# Side-chain edits in a minibinder against a gamma-glutamylcyclotransferase family protein

The target was a gamma-glutamylcyclotransferase family protein from Rhodohalobacter.

Target sequence: MDKTCDYIFVYGSLRSEFDSPVKSVLQDHAEFIGKATFQGKLYMIEWYPGVIESDDSSDKVIGEVYQIKNQKVLLSQLDQYEGCSSHDPEPHEFIRRVKSVLLESGEKIRAWIYLFDQAVSDKERIFSGNFLHR

Starting binder sequence: MSFPSKMRELLKKHGEDAEGIGLYEILYEDSWYNIVVKDGIVRFYDNDLNLLLEIPESELEELLEELRKRGAKISGIIVNDPSEMSKFASI

Computed backbone of the complex, before any changes:
Amino acid sequence: MDKTCDYIFVYGSLRSEFDSPVKSVLQDHAEFIGKATFQGKLYMIEWYPGVIESDDSSDKVIGEVYQIKNQKVLLSQLDQYEGCSSHDPEPHEFIRRVKSVLLESGEKIRAWIYLFDQAVSDKERIFSGNFLHR
Amino acid sequence: MSFPSKMRELLKKHGEDAEGIGLYEILYEDSWYNIVVKDGIVRFYDNDLNLLLEIPESELEELLEELRKRGAKISGIIVNDPSEMSKFASI
């Protein structure tokens, strides 16, 4: 966890109009850059999404990129929310990693992403790759 | 345990067939909390799901107002079926 990265990619309901405390954390500590895609597979875990990586370039997850202004505060709050902070017991459902994402401009950037770190064989795949338009 | 999994565990703890369960997520002083409102009772939990406070539902709005005065960020919904859980924020 000693990596630094100026961007975060979100793919869940934070992308919606619905206000929430975690959306406020994102808005207070990051700036919206634009839509992006991640090469991965989107699943419905329960009522919330999870993403795993894919080697197939046709597998796309739709999301949004934010430029981080206060990384320590933002990532601490998001790790607590996702249950993957150093204080949370293992195993964690999600892991936070730096991965490449593709902006609508065509630019590839490195961004933090929360990836699902458990089996998906019994989970429903969201083939649209878009949690808001399943 | 992620936040959405915590909400599922709270729903199980309080029964799935209860009509109109209120669920709130709260950020206060850099820590996450939950409120569950069911059967006329408000239960306030910390991020590890330890019960911190139990009060009558008639006192809910006063509690929420006091938390907001102290700088808390709060959102909540009344859950009528499991599909409404997707309205809670996920990253």

All structures here were modelled, and every effect on binding is a prediction rather than a measurement.

1. The first variant combined S5W and W32N, and came out behind the starting baseline in the prediction. Binder W32, on the second strand, had lain against target P21, V22, Q80 and Y81, whereas asparagine only grazed Q80. In the first helix, W5 exchanged the serine's hydrogen bonds to target Y48 and E93 for contact with P89. Either loss could have contributed.

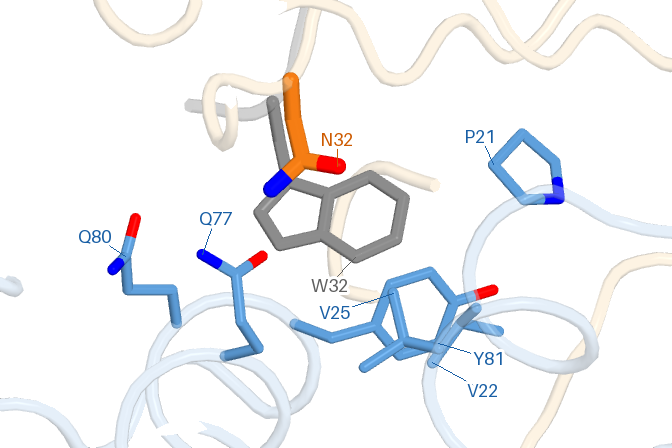
W32N near target P21, V22, Q80 and Y81, with the old side chain in gray, the new one in orange and target residues in blue. Dashes in these pictures mark polar contacts in a single prediction; the description keeps to bonds found in a majority of the models.

2. R8V improved predicted binding and became the baseline. In the binder's first helix, valine still touched target E46 but gave up the arginine's salt bridge to it and its contact with W47. Binder P4 gained a backbone hydrogen bond to target W47, and binder F88 settled against that ring. The compact side chain may have let its neighbours fit better.

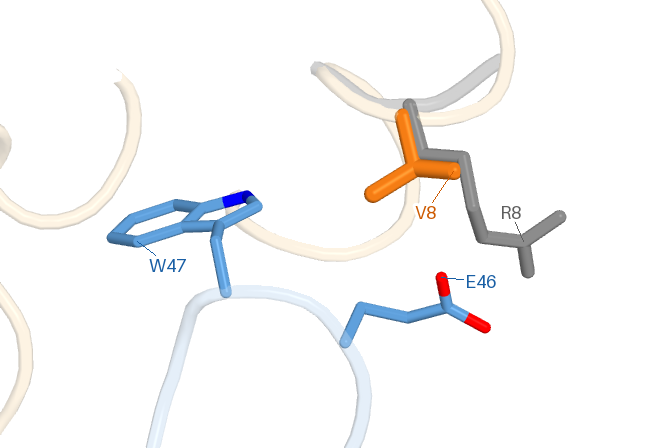
R8V beside target E46 and W47.

3. With A89V and S90N, the modelled interface deteriorated. In the binder's C-terminal tail, S90 had formed a hydrogen-bond network with target S13 and L14 and rested against P49; asparagine kept only bonds to S13. V89 also bonded to S13 through its backbone, but lost the alanine's contacts with target V22 and Y81. The tail perhaps had little room for larger residues.

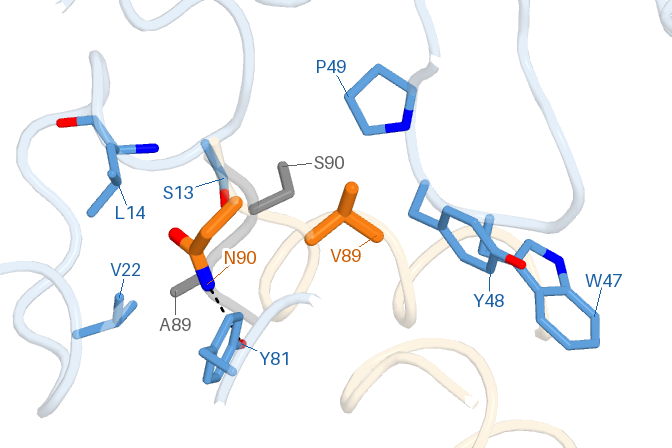
A89V and S90N among target S13, L14, V22, P49 and Y81.

4. K87I reduced predicted binding. The lysine, in the binder's third helix, had lain against target F18, while isoleucine merely brushed S13, S16 and F18. Lysine's long aliphatic stem can probably reach a ring that a shorter, branched side chain cannot. Binder P4 and M7 also lost contact with target W47.

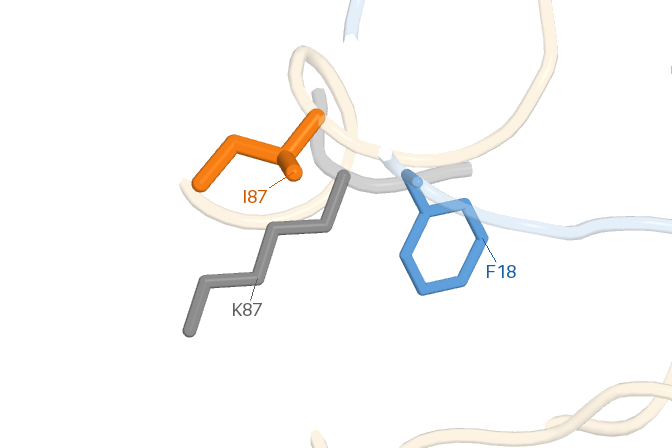
K87I next to target F18.

5. The variant carrying M85K and F88P fell far behind in the prediction. Binder M85, in the third helix, had touched target W47, but lysine found no stable partner. P88 still met W47 but lost the backbone hydrogen bond to target S13. A charge in place of a nonpolar contact and a proline constraining the tail were both plausible causes.

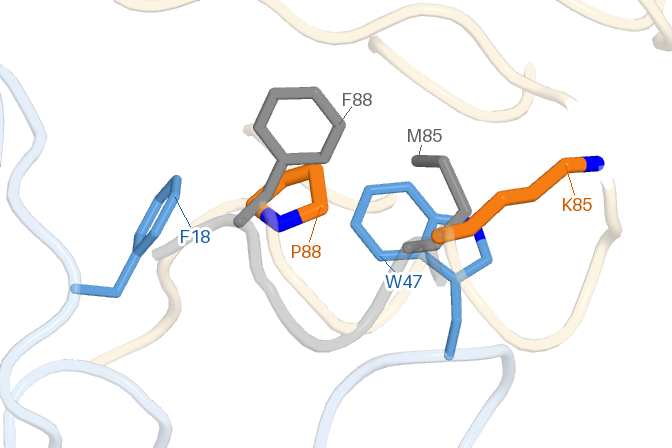
M85K and F88P with target F18 and W47.

6. E25D with S75Y was predicted to be inferior to the baseline. On the binder's first strand, aspartate still touched target P21 but lacked the glutamate's hydrogen bond to Y81, presumably being too short. On the fifth strand, Y75 made firmer contact with target S20 and P21 than serine had, yet the pair was unfavourable overall.

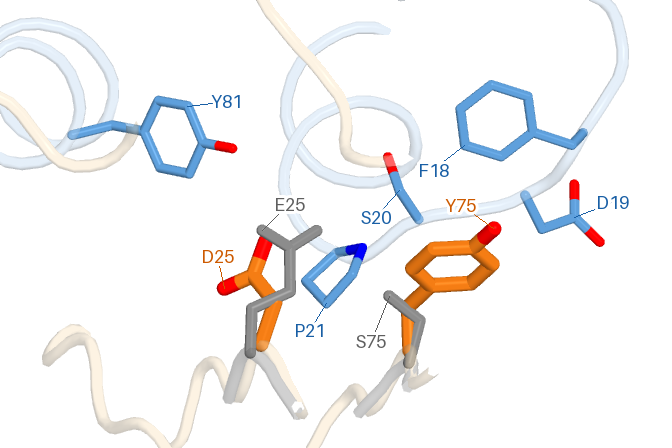
E25D and S75Y near target S20, P21 and Y81.

7. Predicted binding dropped sharply with E25F and I91Y. The binder's terminal I91 had nestled among target V10, L14, V22, L78, Y81, E82 and Y114, its backbone hydrogen-bonded to Y11 and G12. Tyrosine held none of these contacts, suggesting that it was too large for the pocket. F25 retained target P21 but could not hydrogen-bond to Y81, so the edits' effects remained entangled.

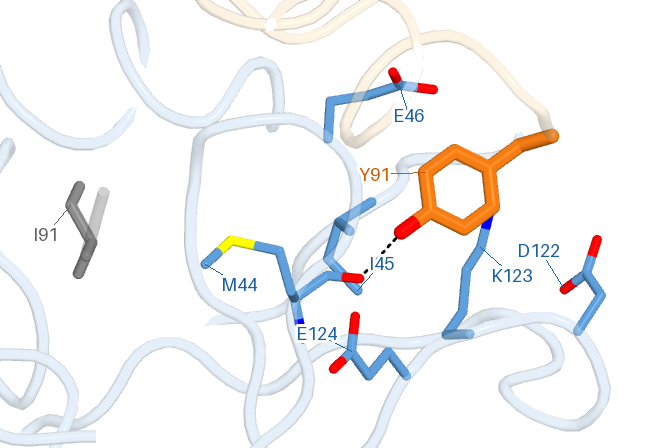
I91Y, with the old binder laid onto the new pose and target M44, I45, E46, D122, K123 and E124 drawn.

8. F3A and M7R, both in the first helix, came out ahead in the prediction and were carried forward. Alanine preserved the backbone hydrogen bond and contact with target Y81, so neither required the phenyl ring. R7 traded the methionine's contact with target W47 for a hydrogen bond to Y81. Binder V8 and L11 now covered W47, and V8 also reached Y48, although binder P4 lost several contacts.

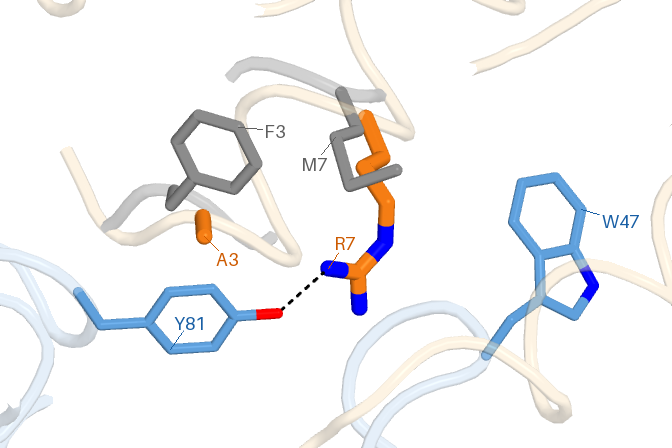
F3A and M7R with target W47 and Y81.

9. The modelled interface deteriorated greatly under S2D and S83A. Near the binder's N-terminus, S2 had touched target E82 and F94 and hydrogen-bonded to E93. Aspartate lay instead by target Q118, close to the like-charged D122, and binder A3 lost its hold on target Y81. Repulsion from the two glutamates may have displaced this segment. In the third helix, S83A removed only a glancing contact with target W47.

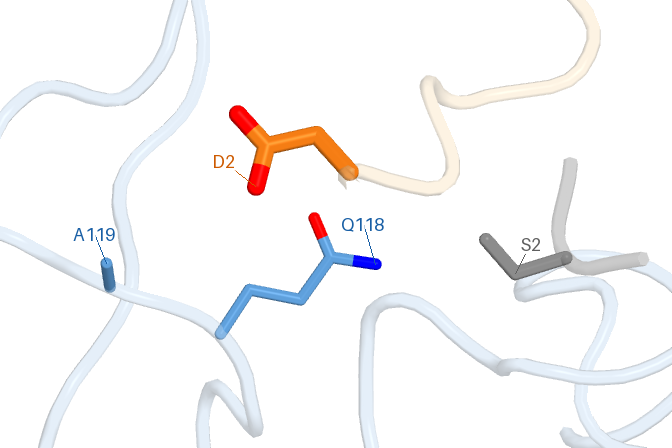
S2D, with the old binder laid onto the new pose and target Q118 and A119 drawn.

10. R7Q left the binder behind the baseline in the prediction. Glutamine lost the arginine's hydrogen bond to target Y81 and made no lasting contact of its own. Polarity alone was apparently insufficient at this helical position, where the arginine's reach probably mattered.

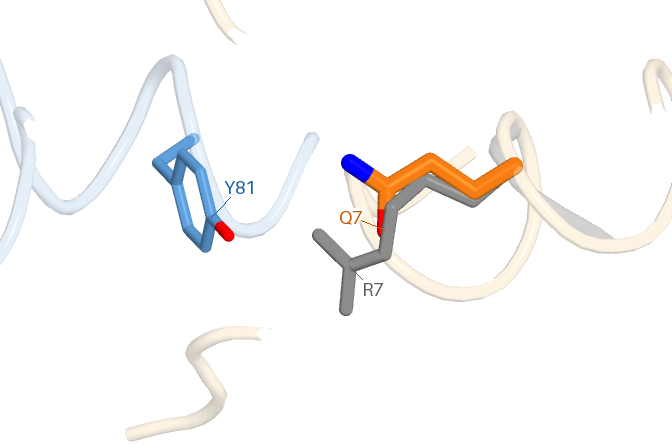
R7Q beside target Y81.

11. D30H together with P82L improved the modelled interface, and this variant became the baseline. In a binder loop, histidine kept the aspartate's hydrogen bond to target Q77 and added a backbone bond to Q80. In the third helix, leucine touched target W47 as proline had. The added bond or a more accommodating nonpolar side chain could have helped, but neither edit was tested alone.

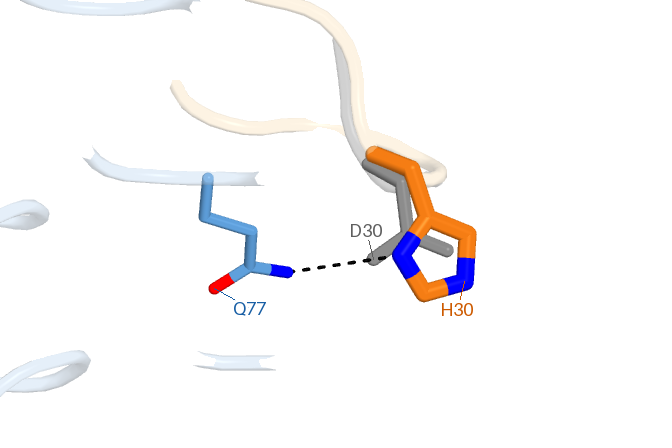
D30H next to target Q77.

12. Predicted binding was greatly reduced by S2H and A89F. Binder H2 left the serine's site at target E82, E93 and F94 for P91 and Q118, and binder A3 again lost target Y81. Since neutral histidine and aspartate both accompanied this shift, size might matter as well as charge. In the tail, bulky F89 lost the alanine's backbone hydrogen bond to Y81 and only skimmed the target.

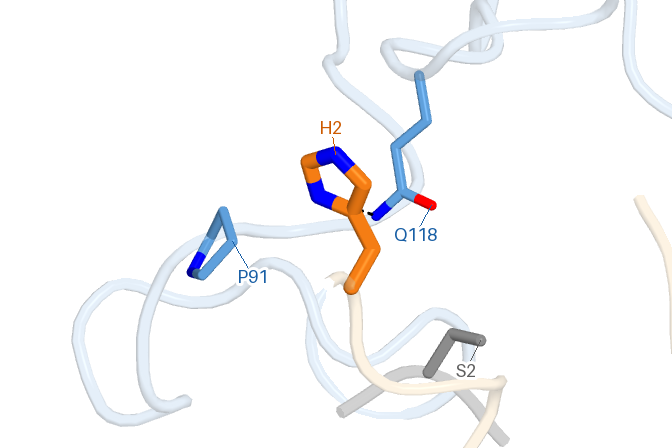
S2H, with the old binder laid onto the new pose and target P91 and Q118 drawn.

13. L82Q with S90G was far inferior in the prediction. Polar Q82 scarcely reached target W47, which the leucine had covered. Glycine reduced the network at binder position 90 to a backbone bond with target S13, and binder F88 and A89 lost their backbone bonds to the target. As asparagine had also thinned this network, the serine's small hydroxyl side chain seemed particularly well matched.

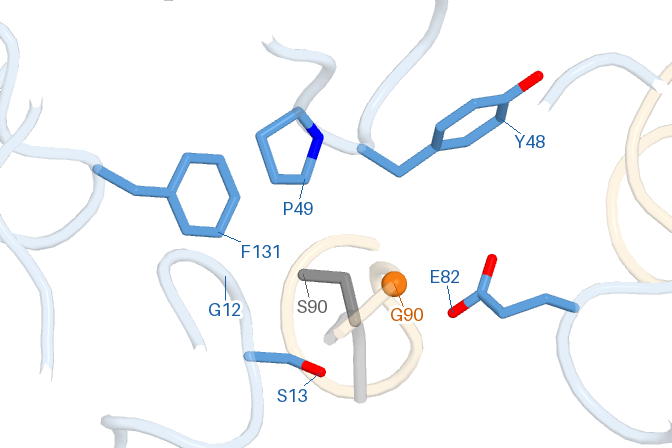
S90G among target G12, S13, Y48, P49, E82 and F131.

14. W32N, now on its own, caused a large fall in predicted binding. The tryptophan's contacts with target P21, V22, Q80 and Y81 gave way to a faint touch on Y81, and binder H30 lost its backbone bond to Q80. This isolated the importance of W32, whose broad ring presumably covered a surface that a small amide could not.

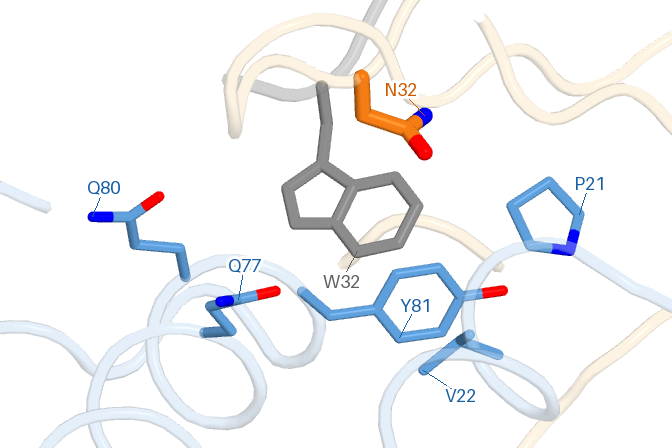
W32N with target P21, V22, Q77, Q80 and Y81.

15. With R7Y, the modelled interface deteriorated severely. Tyrosine lay against target W47 instead of hydrogen-bonding to Y81. Binder V8, L11 and K12 lost their respective contacts with target Y48, W47 and E46, so the ring may have unsettled the first helix. As with glutamine, the decline accompanied loss of the Y81 bond.

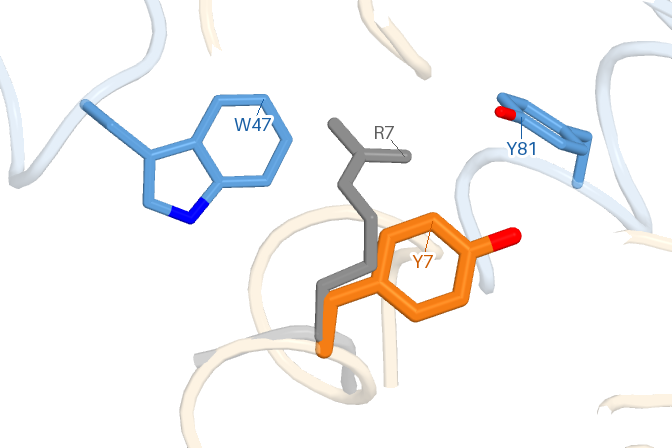
R7Y near target W47 and Y81.

16. The combination of V8R and L27R came out far behind in the prediction. R8 regained its salt bridge to target E46 but lacked the valine's contact with Y48, and binder K12 lost its own bridge to E46. On the first strand, R27 replaced a marginal leucine with contacts to target V25, D28 and Q77, while binder K73 lost its bridge to D28. The arginines seemed to take over existing partners, though that alone hardly explained so large a decline.

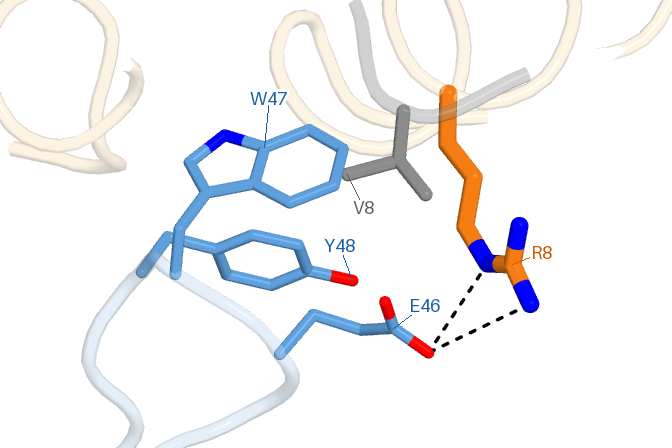
V8R with target E46, W47 and Y48.

The best design was variant 11, which carried F3A, M7R, R8V, D30H and P82L. Its interface was confidently modelled, and its predicted binding was far better than that of the starting design.

Final binder sequence: MSAPSKRVELLKKHGEDAEGIGLYEILYEHSWYNIVVKDGIVRFYDNDLNLLLEIPESELEELLEELRKRGAKISGIIVNDLSEMSKFASI

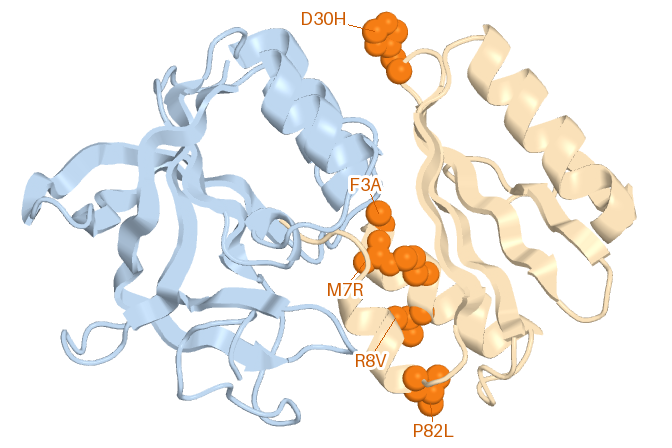
The final complex, with the target in pale blue, the binder in pale orange and side chains differing from the start as orange spheres.

The predictions favoured a binder whose tail fitted closely into the target: I91 in the hydrophobic pocket around target V10, L14 and L78, S90 bonded to target S13 and L14, and a small A89. At the other terminus they favoured a small serine at position 2, beside target E82 and E93. These preferences were inferred from paired edits.

Single edits gave firmer support for a broad aromatic W32 over target P21, V22, Q80 and Y81, a long hydrogen-bonding R7 reaching Y81, a compact V8 near target E46, and K87 over isoleucine. The best model also surrounded target W47 with nonpolar binder residues V8, L11, L82 and M85, and held target Y81 and Q77 through binder E25 and H30.

The predictions disfavoured bulkier residues at either terminus, proline or glycine in the tail, polar replacements at positions 32, 82 and 85, and arginines competing for acidic residues that already had partners.